The binder in this design covers a patch of large subunit ribosomal protein L7A from Candidatus Fimimonas where a loop runs into a helix, with two strands alongside. The loop offers exposed backbone and acidic side chains, while the helix and strands mix small, greasy residues with polar and positively charged ones.

The target sequence: MDNNTERTVVGKKQILRFTKANELKRIRIATDADADYVRAIVSVAKAHNVPVETEDTMEQIAHRYGIDVPCGAVGFLK

The starting binder, a 118-residue nanobody: QVKLEESGGGLVQAGGSLRLSCAASGRTSSIFAMGWFRQTPGKERELVAAIYWIGGRTHYADSVKGRFTISRDNAKSTVYLQMNSLKPEDTAVYYCAALSISRGDFYWGPGTQVTVSS

The two are predicted to dock like this:
């Protein structure tokens, strides 16, 4: 089944905010995102027990979730 | 539960070359990127070079661009740092590091000394 129907938030700032608020069930990080960007997200995700996946490039995430620009990460709302 | 083992450090004359190796073992599927940091006494560790696990993109500190090359054995969880045209200021302990998604932070190797004599 296609994941396009799930509610999402995008971008580092929103993902960090919703992770800290315990509102995300998982995060998908682009395989080609900058390492500093990734480290910031995964450290907070680990602290809040939010699973992280790395399957798609930034372009693939943008295409799959209808985002007009390359996207380094997407968070999935509970 | 990633273990990193470095090798290849030592003493070399200025202008010479060394090749460092770092073998990762354990749960390596969670590695996002691997690389090398270096540290001199009294200073903070600084990033030297990194390679992304998927796609193989590389990144280098300005001070080593054109002299150092990071590479990866595609069949193994091993990275290499080819260090050419070495200078005395490259003298440091070199640490292999792996950014792990499942850990949410870096794993570190024990470090290997590189000493460049003038």
């Amino acid at each position: 089944m296609d994941n396009n129907t799930e509610r999402t938030v995008v971008g580092k700032k929103q993902i960090l905010r919703f992770t800290k608020a315990n509102e995300l069930k998982r995060i998908r990080i682009a395989t080609d995102a900058d390492a500093d960007y990734v480290r910031a997200i995964v450290s907070v995700a680990k602290a809040h027990n939010v699973p992280v996946e790395t399957e798609d490039t930034m372009e693939q995430i943008a295409h799959r979730y209808g985002i007009d620009v390359p996207c380094g990460a997407v968070g999935f709302l509970k | 539960q990633v273990k990193l083992e470095e090798s290849g450090g030592g003493l070399v004359q200025a202008g010479g070359s060394l090749r460092l190796s770092c073998a990762a073992s354990g749960r390596t599927s969670s590695i996002f990127a691997m690389g090398w940091f270096r540290q001199t006494p009294g200073k903070e560790r600084e990033l030297v070079a990194a390679i992304y696990w998927i796609g193989g993109r590389t990144h280098y500190a300005d001070s080593v661009k054109g002299r150092f090359t990071i590479s990866r054995d595609n069949a193994k969880s091993t990275v290499y740092l080819q260090m050419n045209s070495l200078k005395p200021e490259d003298t440091a302990v070199y640490y292999c590091a792996a950014l792990s998604i499942s850990r949410g932070d870096f794993y570190w190797g024990p470090g290997t000394q590189v000493t460049v004599s003038s």

Every structure and outcome here is a computer prediction, and none has been tested in the lab. Residues are numbered sequentially along each chain, without an antibody numbering scheme.

All three of the nanobody's binding loops, or CDRs, meet the target at the start. In CDR1, F32 rests against target T31, V38 and T54. In CDR2, Y52, I54 and R57 engage the target from T31 to A35. In CDR3, L99 and F106 lie on the helix, I101 reaches the strands, and S102 makes a backbone hydrogen bond with target K46. Each variant is built on, and compared with, the best design so far, called the parent sequence.

## Variant 1: I101→F

For I101→F, predicted binding to the target is lower. This CDR3 isoleucine sits against target V42, V52 and T54, between helix and strands. With phenylalanine, the binder has no reliable placement. The ring is also hydrophobic, but it may be too large or too flat for the spot. I101 stays.

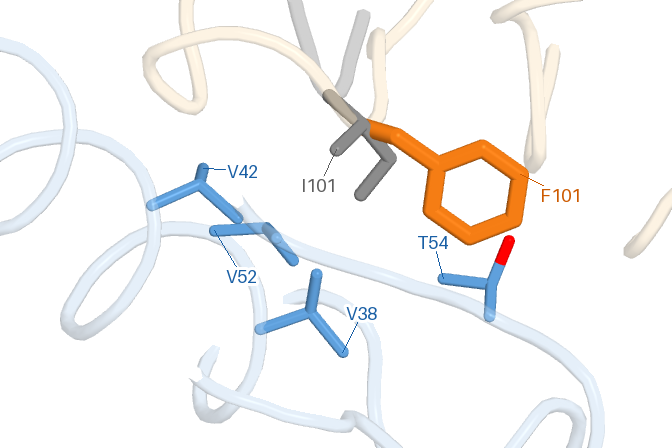
I101→F laid onto the parent's pose near target V38, V42, V52 and T54, with the old side chain gray, the new one orange and target residues blue. In every panel, a dashed line is a polar contact in that particular model; the description keeps to bonds found in a majority of the models.

## Variant 2: F32→Y

The predicted effect of F32→Y on binding is favorable. Tyrosine keeps the CDR1 ring against target T31, V38 and T54 and adds hydrogen bonds to the backbone of target A30 and A33. Loops often leave backbone groups free to pair, so the added hydroxyl probably explains the gain. Y32 joins the parent sequence.

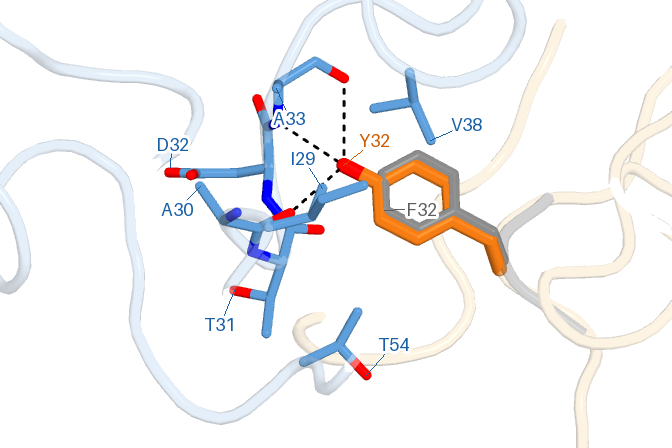
F32→Y beside target residues I29 to A33, V38 and T54.

## Variant 3: L99→I

What L99→I produces is much weaker predicted binding. This CDR3 leucine lies on the target helix at A35, V38 and R39, and with isoleucine no convincing complex emerges. The two residues have the same atoms, but isoleucine branches closer to the backbone, which suggests that shape matters here. The parent keeps L99.

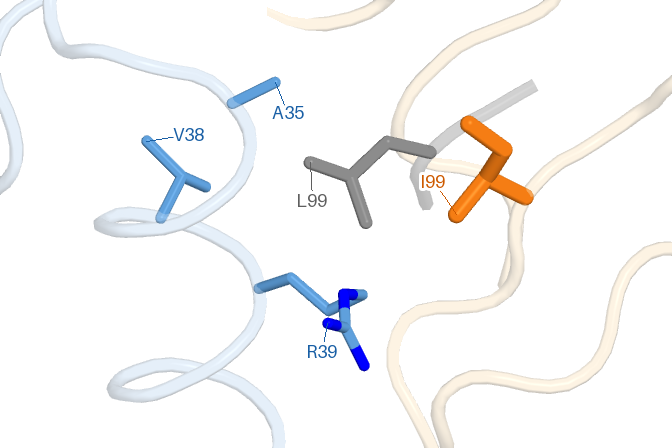
L99→I with target A35, V38 and R39.

## Variant 4: I101→P

Put simply, I101→P is expected to make this binder stick far less tightly. In the current parent, I101 touches target V52 and T54, whereas the proline variant cannot be positioned with confidence. Proline has a shorter reach and restricts the backbone, so it may both lose that packing and distort CDR3. The mutation is dropped.

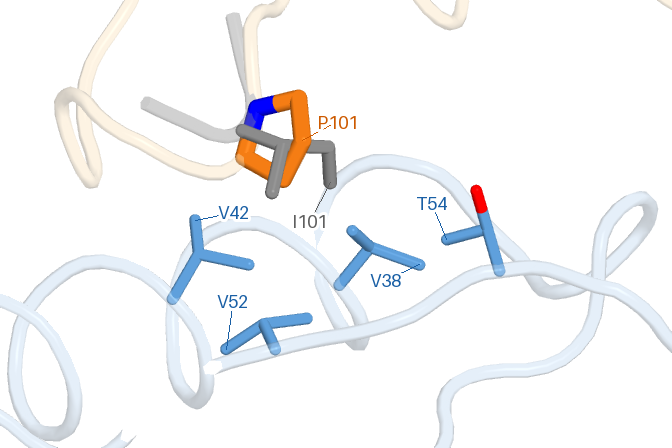
I101→P overlaid on the parent's pose, with target V38, V42, V52 and T54.

## Variant 5: G104→R

With G104→R, computed affinity worsens sharply. The CDR3 glycine only grazes target R39, V42, S43 and K46, and the arginine variant has no dependable bound structure. A long, positive side chain could crowd the helix or repel its positive charges, or the loop may need glycine's flexibility. G104 remains.

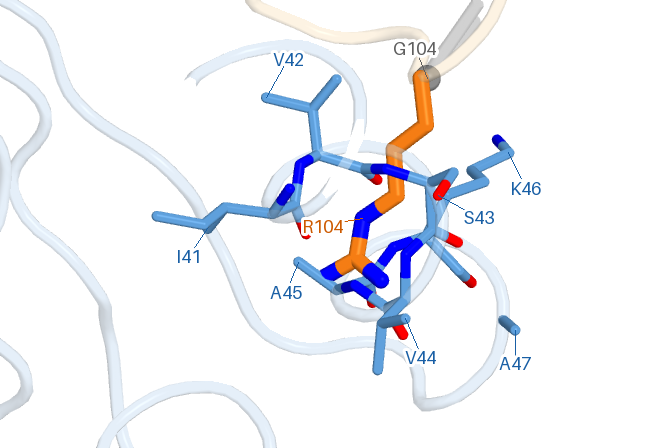
G104→R laid onto the parent's pose, beside target residues I41 to A47.

## Variant 6: Y52→F

For Y52→F, modelled binding is much lower. This CDR2 tyrosine leans on target D32 and A33 and hydrogen bonds to the latter's backbone. Phenylalanine lacks only the hydroxyl, yet the binder's placement becomes uncertain. That points to the hydrogen bond as an important anchor, and Y52 is retained.

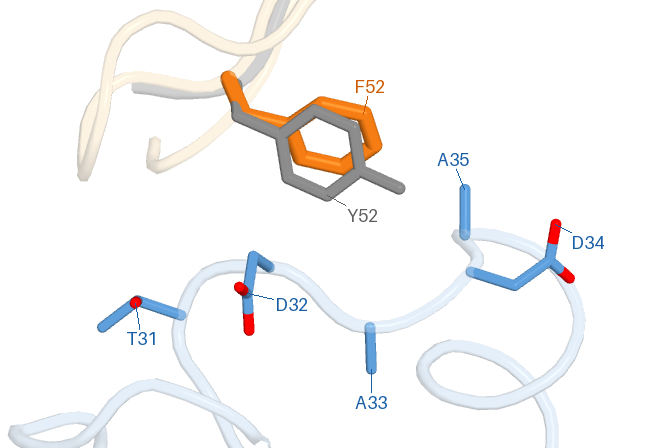
Y52→F overlaid on the parent's pose, with target residues T31 to A35.

## Variant 7: Y32→F and L99→G

Together, Y32→F and L99→G have a strongly unfavorable effect on predicted binding. The first removes the hydroxyl that bonds to the backbone of target A30 and A33. The second removes the side chain covering target A35, V38 and R39. No trustworthy complex results, and the loss cannot be divided between the mutations. Neither is kept.

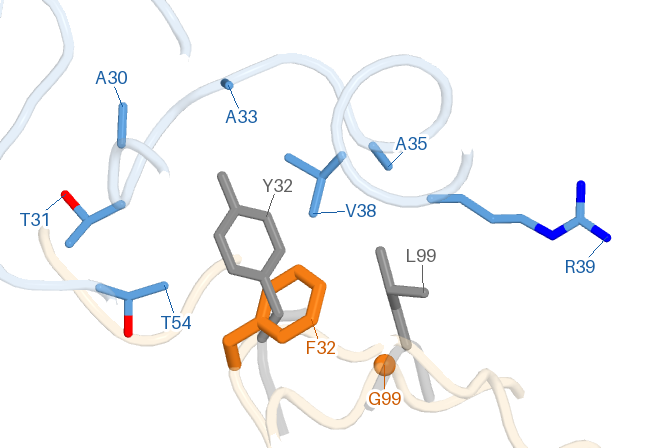
Y32→F and L99→G laid onto the parent's pose, with target A30, T31, A33, A35, V38, R39 and T54.

## Variant 8: F106→Q

F106→Q produces much weaker binding in the prediction. The CDR3 phenylalanine lies against target R39, and with glutamine the bound arrangement is unresolved. An aromatic ring gives arginine a broad, flat face to rest on, which a flexible polar side chain probably cannot replace. The parent sequence is unchanged.

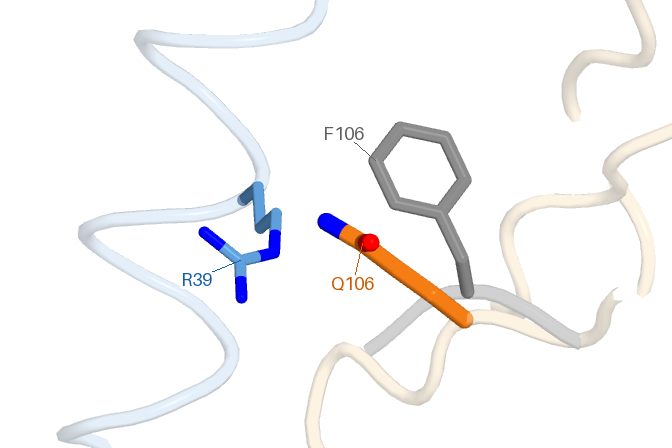
F106→Q overlaid on the parent's pose, next to target R39.

## Variant 9: F106→Y

F106→Y is predicted to make the binder stick more tightly. Tyrosine rests against target R39 just as phenylalanine does, consistent with a preference for a ring at this position. No new contact appears for the hydroxyl, so the contacts do not explain the gain. Y106 is carried forward.

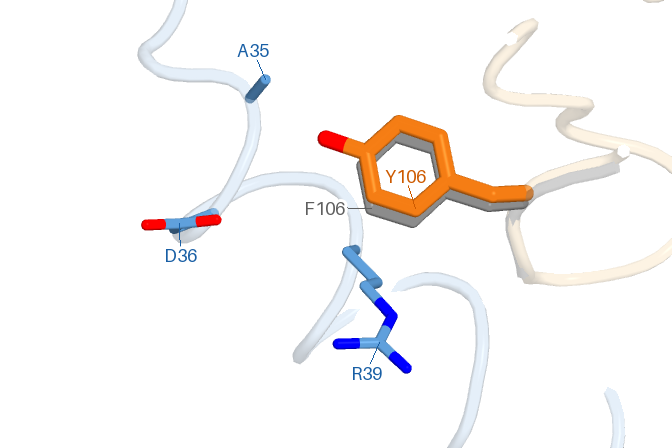
F106→Y with target A35, D36 and R39.

## Variant 10: A33→I

With A33→I in the binder's CDR1, predicted affinity improves greatly. The alanine has no consistent contact with the target, while isoleucine reaches target A35 at the start of the helix. Next door, binder Y32 gains packing against target A30. The larger hydrophobic side chain plausibly fills a gap and helps seat its neighbor. I33 enters the parent sequence.

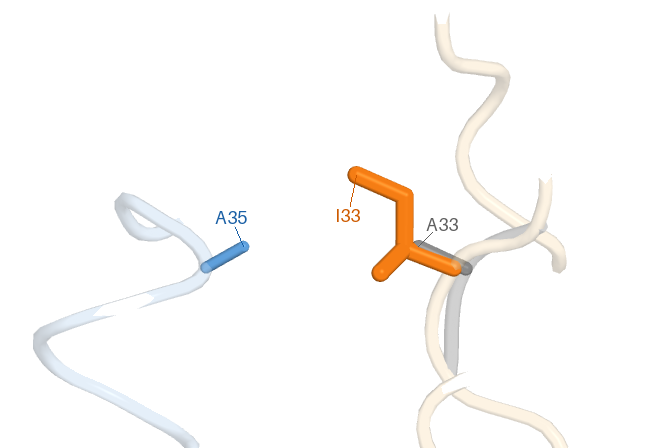
The binder's A33→I next to target A35.

## Variant 11: Y52→L and Y106→H

For Y52→L with Y106→H, computed binding is far lower. In the parent, Y52 touches target T31, D32 and A33 and bonds to the loop's backbone, while Y106 lies on target R39. The variant has no reliable placement. Leucine's side chain cannot hydrogen bond and histidine offers a smaller, more polar ring, so either could be responsible. Both are discarded.

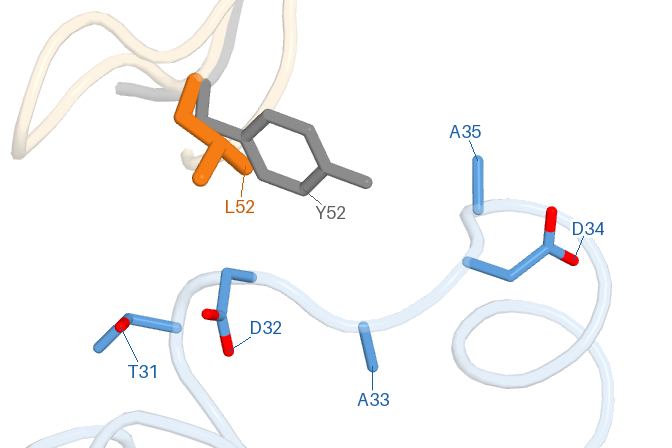
Y52→L laid onto the parent's pose, with target residues T31 to A35.

## Variant 12: I101→F

On the current parent, the predicted effect of I101→F is strongly unfavorable. Isoleucine still contacts target V52 and T54, and phenylalanine again leaves the complex uncertain. The gains elsewhere do not seem to make room for a ring here, so I101 stays.

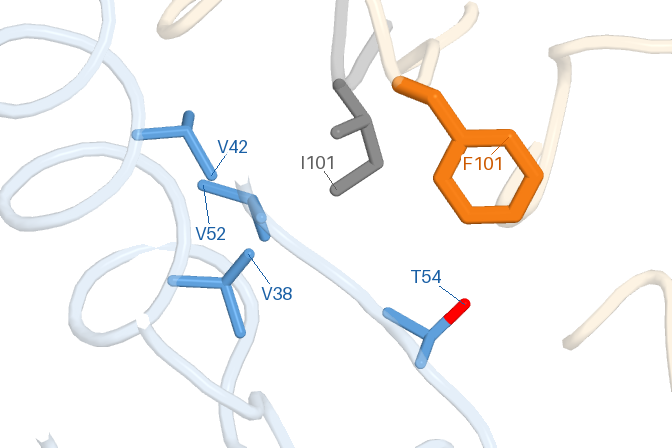
I101→F overlaid on the current parent's pose, with target V38, V42, V52 and T54.

## Variant 13: Y32→V and Y106→D

What Y32→V and Y106→D produce together is much weaker modelled binding. By now Y32 bonds to the backbone of target A30, D32 and A33 and nestles against target A30, T31, V38 and T54. Valine is short and has no hydroxyl, and aspartate removes the ring beside target R39. With no credible bound structure and two changes at once, the cause stays open. Neither is adopted.

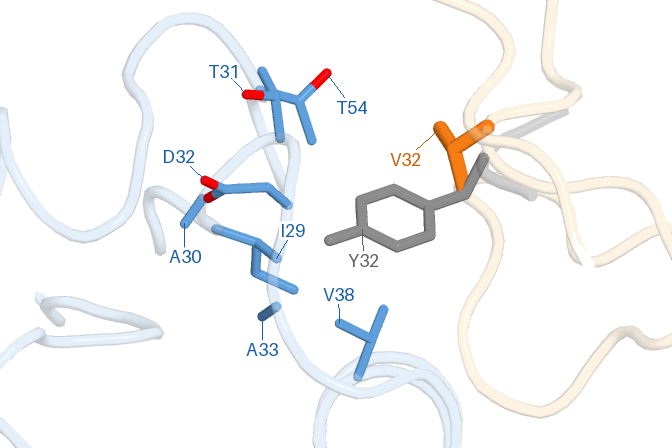
Y32→V laid onto the parent's pose, with target residues I29 to A33, V38 and T54.

## Variant 14: Y106→D

On its own, Y106→D is expected to make the binder stick far less tightly. The aspartate does form a salt bridge with target R39, but the ring's packing is gone and binder D105 loses its own salt bridge to that arginine. Binder Y32 also loses its packing on target A30, although L99 picks up target A35.

The new charge seems only to take over a pairing that its neighbor already supplies, at the cost of an aromatic contact. The parent keeps Y106.

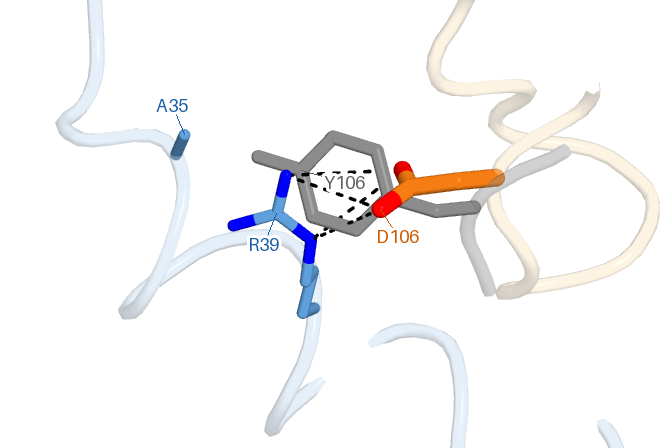
Y106→D with target A35 and R39.

## Variant 15: Y52→F and R57→N

With Y52→F and R57→N, predicted affinity falls steeply. These CDR2 mutations remove the hydroxyl that bonds to target A33 and the charge that pairs with target D32, and the binder's position is left in doubt. Y52→F alone is very damaging in an earlier parent, so this says little about R57→N. Both are dropped.

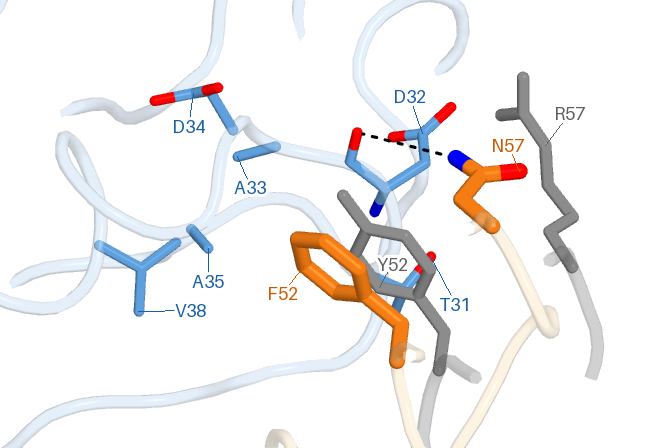
Y52→F and R57→N with target residues T31 to A35 and V38.

## Variant 16: R57→N and L99→E

For R57→N with L99→E, predicted binding is much lower. Asparagine cannot keep the salt bridge to target D32, and glutamate puts a charge where leucine covers target V38 and R39. No dependable complex is found. Burying that charge may be costly even near an arginine, but neither mutation is tested alone. The parent sequence stands.

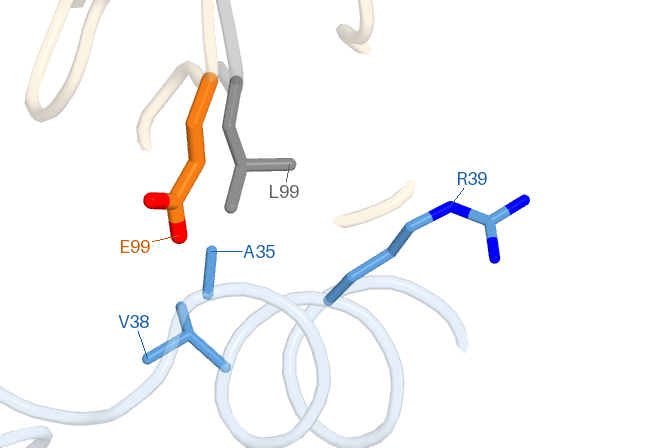
L99→E overlaid on the parent's pose, with target A35, V38 and R39.

## Variant 17: R57→K and R103→A

The combined effect of R57→K and R103→A on computed binding is favorable. R57 forms a salt bridge with target D32, whereas lysine makes no lasting contact. Position 103, in CDR3, only brushes target K46 as either arginine or alanine.

The contacts do not explain the gain. Removing a positive charge near target K46 might help, but neither mutation can be credited separately. Both are carried forward.

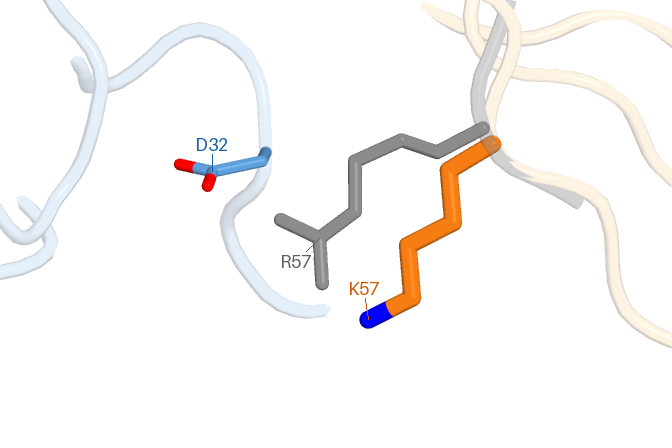
R57→K beside target D32.

## The final design

Variant 17 is the best design overall. It carries F32→Y, A33→I, R57→K, R103→A and F106→Y, has a confidently modelled interface, and is predicted to bind far better than the starting nanobody.

The final sequence: QVKLEESGGGLVQAGGSLRLSCAASGRTSSIYIMGWFRQTPGKERELVAAIYWIGGKTHYADSVKGRFTISRDNAKSTVYLQMNSLKPEDTAVYYCAALSISAGDYYWGPGTQVTVSS

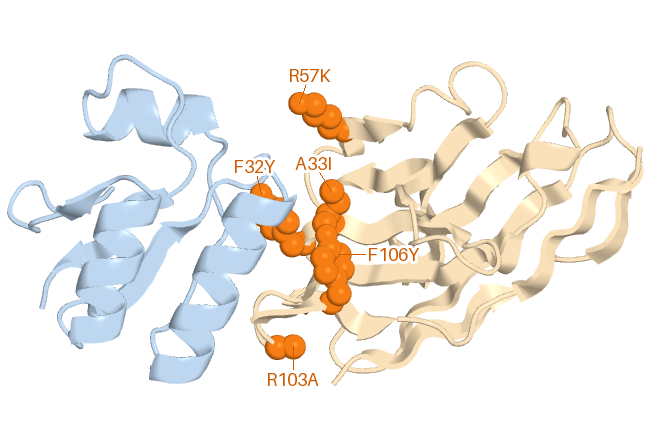
The whole final complex, with the target pale blue, the binder pale orange and the side chains that differ from the start as orange spheres.

## What this target wants

Along the target's loop, the predictions favor tyrosines at binder positions 32 and 52, each combining ring packing with hydrogen bonding to the backbone. Phenylalanine does worse at both. Binder I54 adds a contact with target T31, though it is never varied.

Over the helix and strands, they favor aliphatic side chains of particular shapes: isoleucine at 33 against target A35, leucine at 99 against target V38 and R39, and isoleucine at 101 against target V52 and T54. Target R39 is best served by an aromatic ring at 106, preferably tyrosine, with binder D105 supplying the opposite charge. Binder S102 keeps its backbone hydrogen bond with target K46, while the salt bridge from position 57 appears dispensable.

The predictions argue against isoleucine at 99, phenylalanine or proline at 101, arginine in place of the glycine at 104, and trading the ring at 106 for glutamine or aspartate, even when the trade creates a salt bridge.